# An antibody Fv against a DUF6894 domain

The target was a DUF6894 domain-containing protein from the Rhizobium/Agrobacterium group.

Target sequence: MPKFYFQLLDRDGVGATETGYEFETIEAAKAEARRVLAEMAAEGLPAAPLNMLSVELFDESRRPLAEIRLILEEIAK

Starting Fv, numbered sequentially along each chain: VH: EVQLVESGGGLVQPGGSLRLSCSASGFSFSDYKMHWVRQVPGKGLVWISFTSDDGSETAYADSVRGRFIISRDNAKNTLYLEMNNLRGEDTAVYYCARAAQGLVDWGQGTLVTVSS VL: DIQLTQSPDSLAVSLGERATINCKSSQSVLGESGILIKLNWYQQRPGQPPRLLIHWGSILYSGVPDRFSGSGFGTDFTLTITSLQAEDVAIYYCQQTKTFPRTFGQGTKLEIK

Structure prediction before any mutation:
């Protein structure tokens, strides 16, 4: 099964997982990335300056494949 | 600039009560979970309590459960710790801390001394 | 409860050298996703409150120098400080955020040799 690496981004910084995780497809890895984002958001919503949380997926060669972002906006009435 | 300022520490006799306050500024207080952490002088950090952003969820260390009550007033940007039936082992510096992905901001602490 | 044991209790390291501090948890600190490592590192300089260095095992907090790094998986974690500076004299704590009660390691005192 192909391996994927996850890079996590929040207002505090960026860090990548040390180990690769095996998934049958990139779509399965993306589904896991969405679950990771949900868990990150439960610990703290996106905040300034970025107003964003993200999970970026990389292949075994550390090439970027996809980035999934969670963005918080407050729209005044 | 984020600021957290604890107050209400002091000398109290065993069995007594004390109420700590933590005044917050420089951020949207109602959006963040808050914690209390204490430190006996010269010793390590000990987590005490947490409250959710709206105050509806709380948790306590076993050593203080039933004696300490965490609360918050989001209209006043203030976190509280009501400490009852104090014991000598509760002597420590008490910090309030803002939670994000970790305890990202800490106050300077307020000293509580429980002594006869 | 999840217990955290740090080693060593203290160490002395020459300026410019590498310091290594270990933290071992009694249980896994992986989140429900199986990917988030719910382990943080804090620095406490003399006379100051603690300051967050690293969250989720390896993510540097904003403003923390990149000579600090966190690594590990499962139950064994390491804080590494390369090119040690005088301002790095402090006590270092790991903390787990997997479960309540939150728990800290006992601390590791770092001094200049």
């Amino acid at each position: 099964m192909p391996k994927f690496y996850f890079q996590l981004l929040d207002r505090d910084g960026v860090g990548a997982t040390e180990t690769g995780y095996e998934f049958e497809t990139i779509e399965a890895a993306k589904a896991e990335a969405r679950r990771v984002l949900a868990e990150m958001a439960a610990e703290g919503l996106p905040a300034a300056p970025l107003n964003m949380l993200s999970v970026e997926l990389f292949d075994e060669s550390r090439r970027p494949l996809a980035e999934i972002r969670l963005i918080l906006e407050e729209i005044a009435k | 600039e984020v600021q957290l300022v604890e107050s209400g520490g002091g000398l109290v006799q065993p069995g007594g009560s004390l109420r700590l306050s933590c005044s917050a500024s420089g951020f949207s207080f109602s959006d963040y979970k808050m914690h209390w952490v204490r430190q006996v002088p010269g010793k390590g950090l000990v987590w005490i309590s947490f409250t959710s952003d709206d105050g509806s969820e709380t948790a306590y260390a076993d050593s203080v459960r039933g004696r300490f009550i965490i609360s918050r007033d989001n209209a006043k940007n203030t976190l509280y710790l009501e400490m009852n039936n104090l014991r000598g082992e509760d002597t420590a510096v008490y910090y309030c801390a803002r939670a994000a992905q970790g305890l990202v901001d800490w106050g300077q602490g307020t000293l509580v001394t429980v002594s006869s | 409860d999840i217990q955290l044991t740090q080693s060593p209790d203290s160490l002395a390291v020459s300026l410019g050298e590498r310091a290594t501090i270990n933290c071992k948890s009694s249980q896994s600190v992986l989140g429900e996703s199986g990917i988030l490592i719910k382990l943080n590192w804090y620095q406490q300089r003399p006379g100051q409150p603690p300051r967050l260095l690293i969250h989720w095992g390896s993510i540097l907090y904003s403003g923390v120098p990149d000579r600090f790094s966190g690594s590990g998986f499962g139950t064994d974690f390491t804080l590494t400080i390369t090119s040690l500076q005088a301002e790095d004299v402090a006590i270092y704590y790991c903390q787990q955020t997997k479960t309540f009660p939150r728990t800290f390691g006992q601390g590791t005192k770092l001094e200049i040799k």

All structures and binding effects here are computed predictions, not laboratory measurements.

## CDR-H3 between the target's loops

The first mutant combined VH A100->V and VH Q101->R. The alanine had grazed target E43, and the glutamine had hydrogen-bonded to the backbone of target M40 and G44. Per the model, the pair probably boosted affinity, and this became the running best. VH R101 kept the bond to G44 and formed a salt bridge with target D10, while the valine stayed peripheral. The added charge pair is a plausible explanation, though the mutations came together.

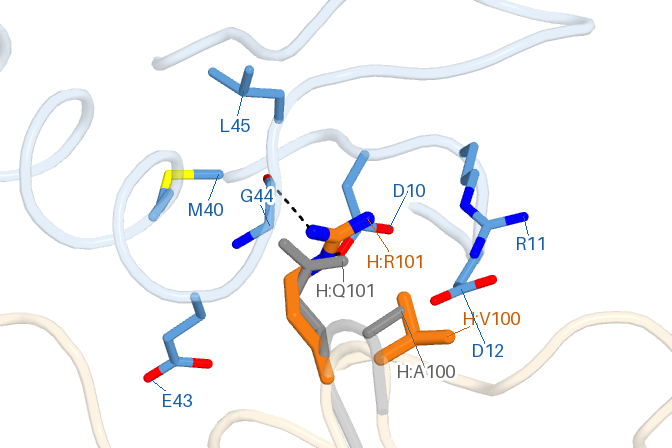
VH Q101->R and A100->V near target D10, E43 and G44, with old side chains gray, new ones orange and target residues blue. Dashes in these pictures mark polar contacts in a single prediction; the text follows the consensus of the predictions, so the two can differ.

## CDR-L1 along the helix

Next came VL E32->K, S33->L and L36->Y. VL E32 and S33 had hydrogen-bonded to target E39, the serine also touching V36, while VL L36 lay against target E39 and M40. Where these mutations were made, predicted affinity fell steeply, and they were dropped. The mutant could not be placed reliably, so crowding of the helix by tyrosine is only a guess.

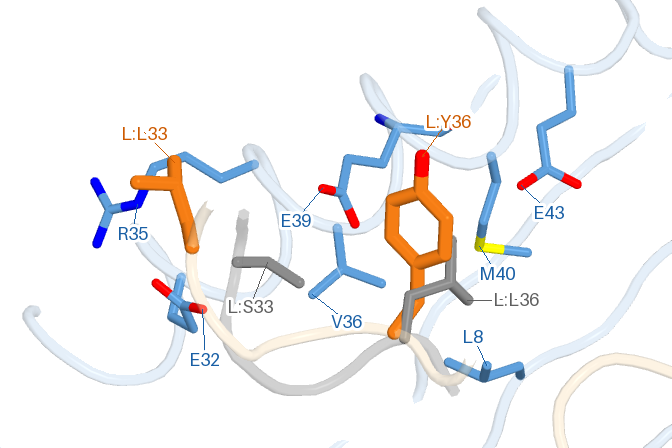
VL L36->Y and S33->L, overlaid on the earlier pose, near target V36, E39 and M40.

VL S33->R and I35->V replaced that same serine and an isoleucine nestled among target F6, Y21, E32 and V36. The predicted effect was weaker binding, and neither was kept. The arginine lost the bonds to target E39 and approached R35, while the valine no longer reached target E32. Repulsion and looser packing may both have contributed.

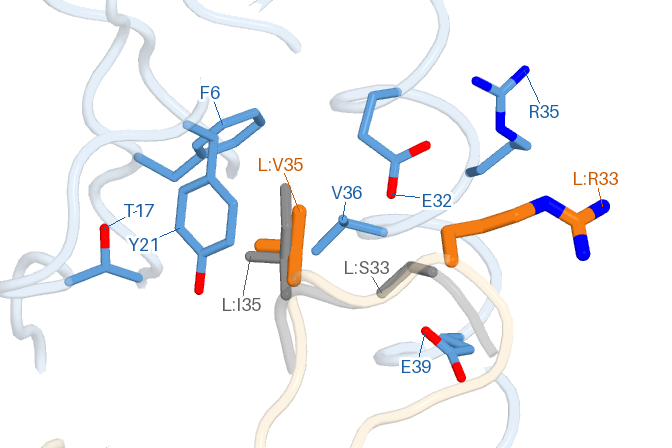
VL I35->V and S33->R near target F6, Y21, E32 and R35.

VH R101->A, VL E32->K and VL S33->Y changed the partner of target D10 and both residues hydrogen-bonding to target E39. The predicted effect on binding, judged against the running best, was a reduction, so the mutant was set aside. The lysine preserved the backbone bond, and the tyrosine lay against target R35 and E39. Alanine gave up the salt bridge, a likely cost, and VL W56 lost its hydrogen bond to target E43.

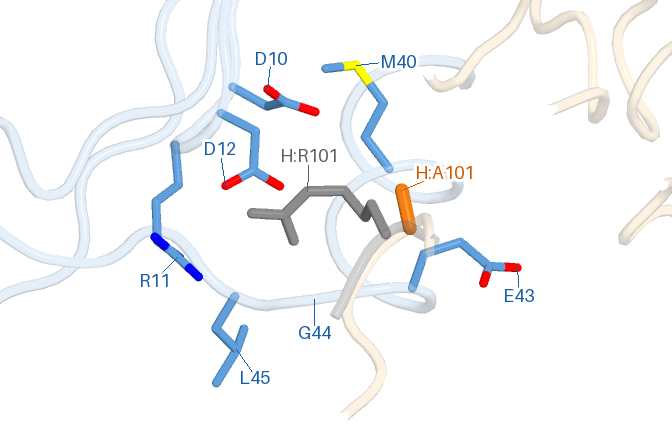
VH R101->A near target D10, E43 and G44.

## CDR-L1 and CDR-L2 across helix and strand

VL S33->F came with VL S58->L and L60->R. Besides the serine at the helix, these replaced residues that had only brushed the target, at G15 and A16 and at D12 and G13 respectively. Per the model, the combination probably raised affinity, making it the running best. The phenylalanine rested against target R35, the leucine covered G15 and T17, and the arginine remained marginal. Added nonpolar contact may have outweighed the serine's lost hydrogen bonds.

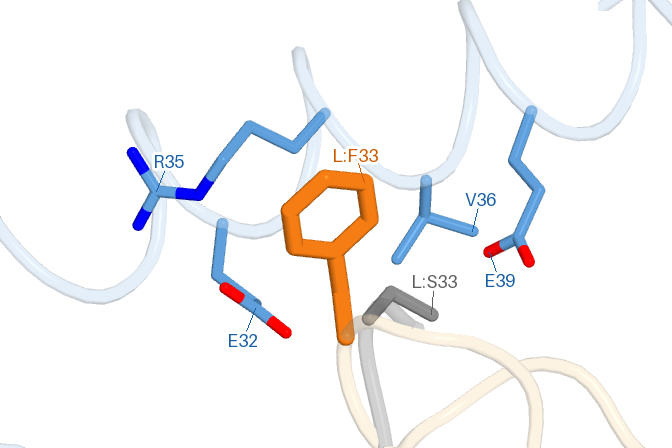
VL S33->F near target E32, R35, V36 and E39.

VL E32->R, F33->L and S62->R altered residues touching target E39, R35 and D12, respectively. With these in place, modelled affinity dropped sharply, and the running best stood. VL R32 retained the backbone bond, but the leucine left target R35 for E32. VL R62 still contacted target D12 but put positive charge beside R11, which may have compounded the loss of the ring.

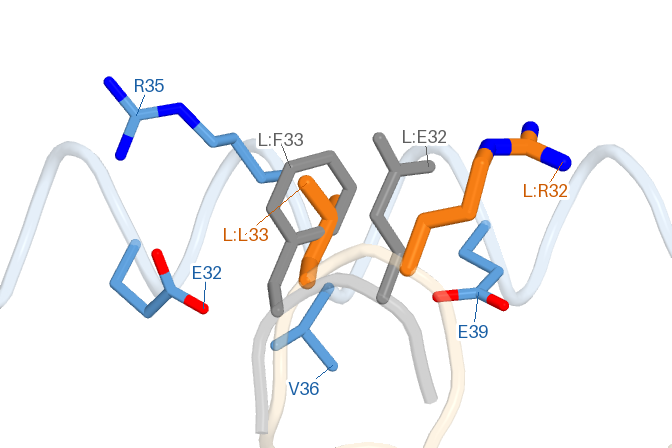
VL F33->L and E32->R near target E32, R35 and E39.

Another mutant carried VL F33->Y, G34->F and Y61->G. The phenylalanine had leaned on target R35, the glycine had skirted Y21 and E32, and the tyrosine had covered D12. Binding was predicted to get much weaker, and all were discarded. VL Y33 actually touched more of the helix, while VL F34 added little and VL G61 largely withdrew from D12. The contacts do not explain so large a loss, though moving a glycine could have disturbed both loops.

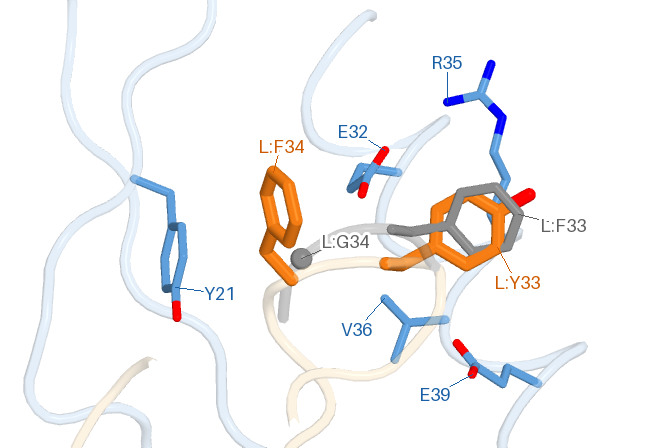
VL F33->Y and G34->F near target Y21, E32, R35 and E39.

VL F33->E and I59->Y exchanged the ring at target R35 and an isoleucine seated against target L8, D12 and G13. Against the running best, the computed effect was a large reduction in binding, and the pair went no further. No dependable binding geometry emerged. Tyrosine may have fitted the isoleucine's site poorly, but the glutamate could also have been responsible.

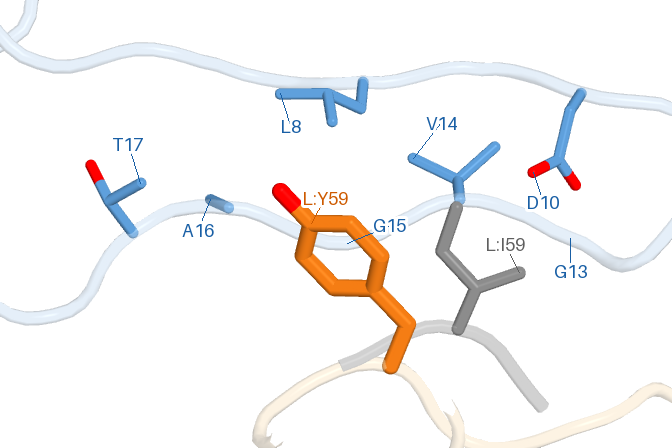
VL I59->Y near target L8, D10, G13 and V14.

## Around the target's D10 to G15 segment

VH V104->P was paired with VL Y61->H. The valine had made no lasting target contact, and the tyrosine had lain against target D12. Per the model, these probably boosted affinity, and the mutant took over as the running best. Proline made no steady contact either, and histidine only skimmed D12. However, VH R101 now rested against target D10 and gained a main-chain hydrogen bond with E43, so the benefit may have been indirect, perhaps through the shape of CDR-H3.

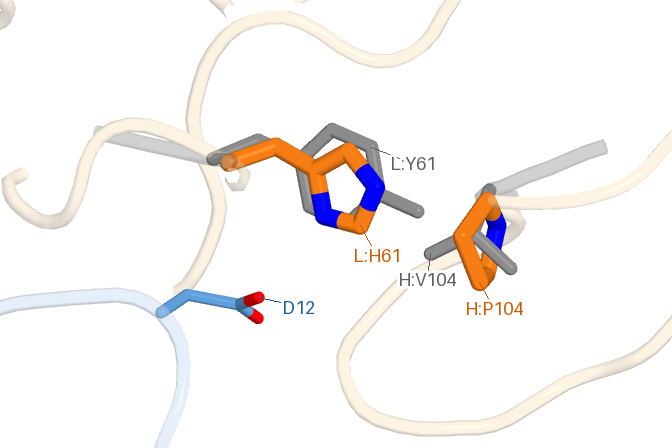
VL Y61->H and VH V104->P, shown with target D12.

VL L36->E, R60->H and H61->K replaced the leucine against target E39 and M40 and two residues at the fringe of target D12. Where these were introduced, predicted affinity plunged, and none was retained. VL H60 gained a backbone bond with target V14, and VL K61 contacted D12. The glutamate, though, lost target M40 and sat beside E39, probably trading hydrophobic contact for repulsion.

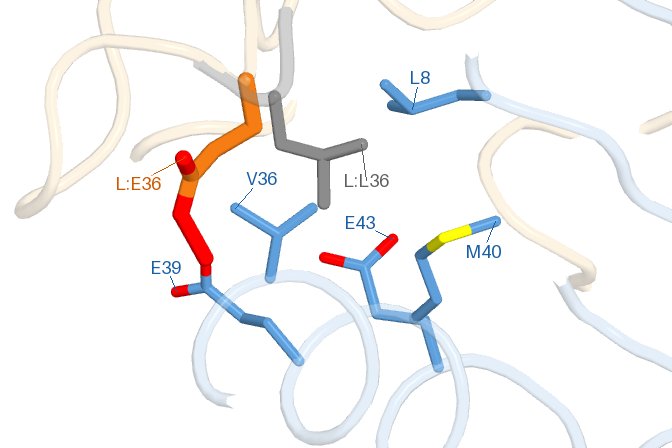
VL L36->E near target V36, E39, M40 and E43.

VH R101->G and VL I59->R changed the arginine spanning target D10 and the E43 to L45 backbone, and the isoleucine touching target L8, D10 and D12 through V14. The predicted effect was far weaker binding, leaving the running best unchanged. The model could not settle on a complex. Removing a salt bridge and putting charge on a partly nonpolar patch were both plausible causes.

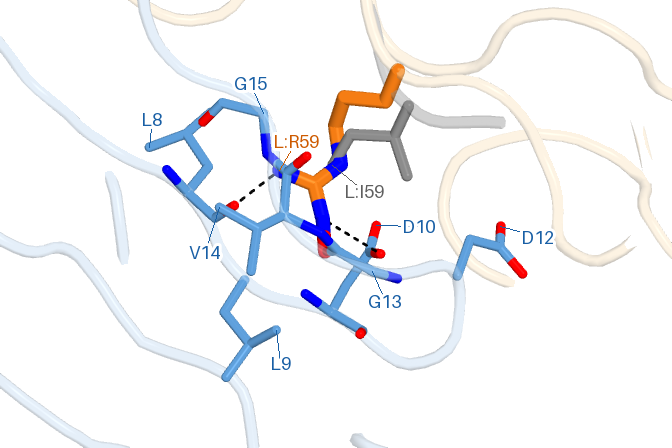
VL I59->R near target L8, D10, D12 and V14.

VL G31->Y, E32->R and I59->K involved that isoleucine again, plus a glycine grazing target E39 and the glutamate whose backbone bonded to it. Predicted binding was greatly reduced relative to the running best, and the set was rejected. Placement was again uncertain. Lysine may have been a poor partner for target L8 and V14, despite the acids nearby.

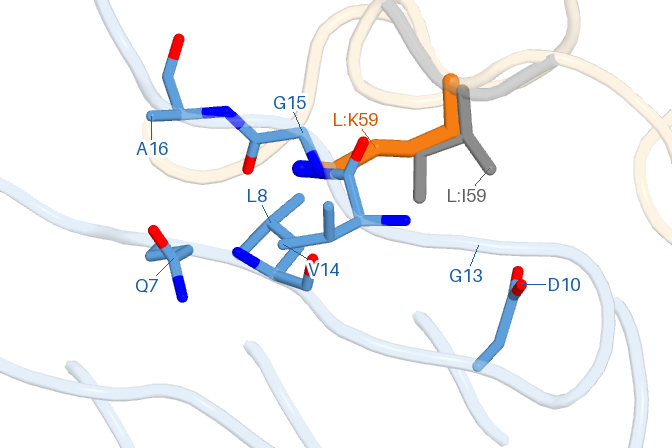
VL I59->K, overlaid on the earlier pose, near target L8, D10 and V14.

## The VL contacts with R11, R35 and E39

VL F33->W and S62->D replaced the ring against target E32 and R35 and a serine hydrogen-bonded to target R11 and D12. Per the model, they probably lowered affinity, so they were not carried forward. Tryptophan touched the same residues as phenylalanine. Aspartate formed a salt bridge with R11 but also sat close to D12, where repulsion may have outweighed the gain.

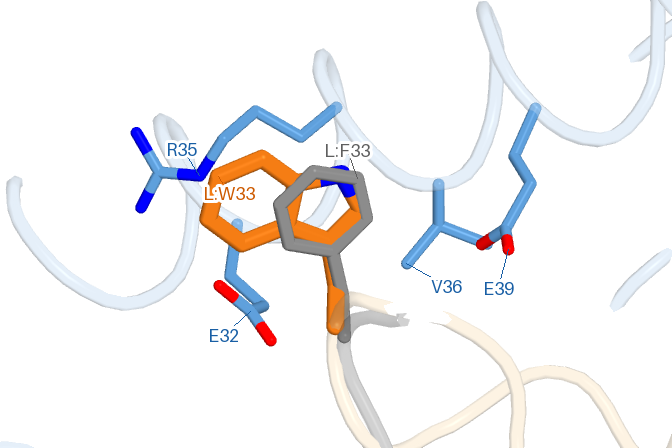
VL F33->W near target E32, R35, V36 and E39.

VH V100->A and VL E32->Q changed a valine lightly touching target E43 and G44 and the glutamate backbone-bonded to target E39. Modelled affinity slipped, and the running best held. Alanine still grazed E43, and glutamine kept the bond. Elsewhere, VL K38 lost its packing against target E43 and VL S62 its bond to R11, suggesting a subtle shift that the local contacts do not explain.

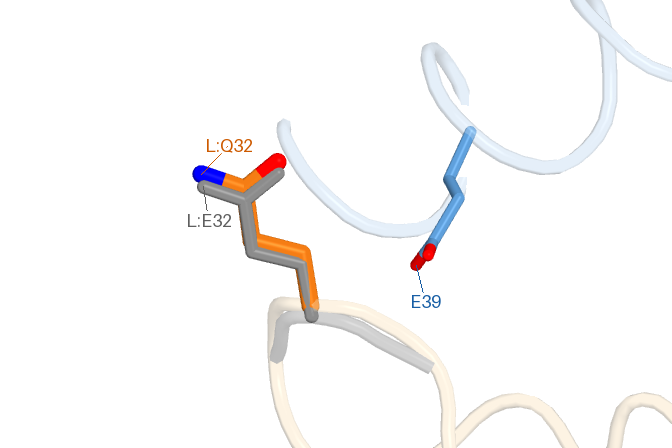
VL E32->Q beside target E39.

VL G31->S and I59->T replaced the glycine near target E39 and the isoleucine spread between target L8 and V14. Binding was expected to become much weaker, and these too were left behind. Threonine touched target G13 and hydrogen-bonded to the G15 backbone but lost L8, D10, D12 and V14. Serine stayed peripheral, and VL E32 lost its bond to target E39. A new hydrogen bond apparently could not replace the isoleucine's fit.

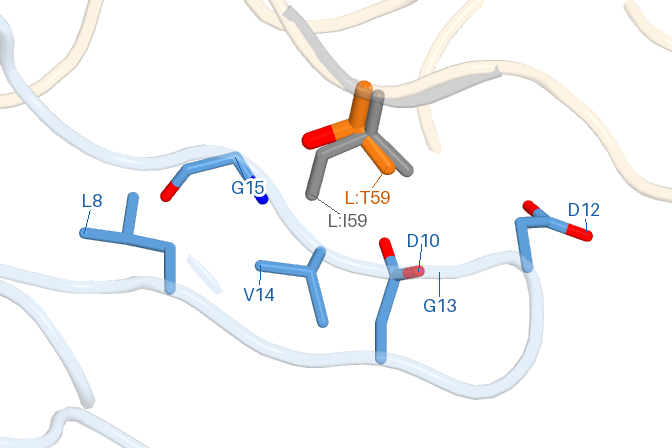
VL I59->T near target L8, G13, V14 and G15.

## The whole interface

The overall best carried VH A100->V, Q101->R and V104->P with VL S33->F, S58->L, L60->R and Y61->H. It was predicted to bind far better than the starting Fv, with a confidently modelled interface.

Final sequence: VH: EVQLVESGGGLVQPGGSLRLSCSASGFSFSDYKMHWVRQVPGKGLVWISFTSDDGSETAYADSVRGRFIISRDNAKNTLYLEMNNLRGEDTAVYYCARAVRGLPDWGQGTLVTVSS VL: DIQLTQSPDSLAVSLGERATINCKSSQSVLGEFGILIKLNWYQQRPGQPPRLLIHWGLIRHSGVPDRFSGSGFGTDFTLTITSLQAEDVAIYYCQQTKTFPRTFGQGTKLEIK

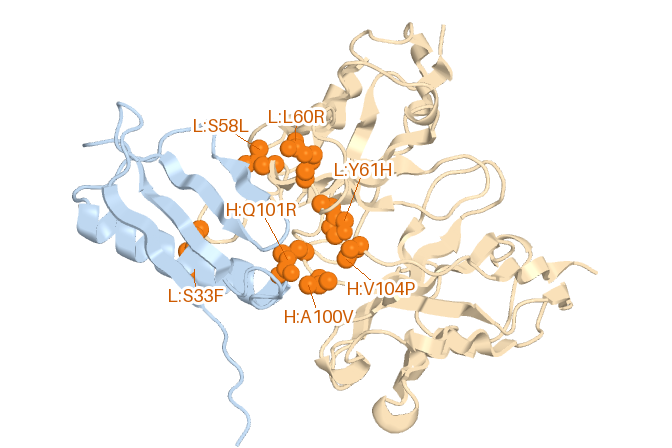
The final complex, with the target pale blue, the binder pale orange and side chains that differ from the start as orange spheres.

Because mutations always came in groups, preferences at single positions are inferences. The predictions favor arginine at VH 101, pairing with target D10 and hydrogen-bonding to the backbone around G44. They also favor a branched hydrophobic residue at VL 59, against target L8 and V14: every mutant replacing that isoleucine, whether with an aromatic, basic or small polar residue, fared far worse.

Along the helix, the favored arrangement has phenylalanine at VL 33 against target R35, with VL I35 and L36 covering the nonpolar surface of target F6, Y21, V36 and M40. VL K38 and W56, which were never varied, met target E39 and E43 with salt bridges and a hydrogen bond. At the target's R11 and D12, the predictions favor a small neutral hydrogen-bonder such as VL S62, since either charge there meets a like-charged neighbor.

The model argues against acid at VL 36 and arginine at VL 33, which also face like charges. It gives no support to replacing VL G31, E32 or G34, although their side chains contributed little visible contact.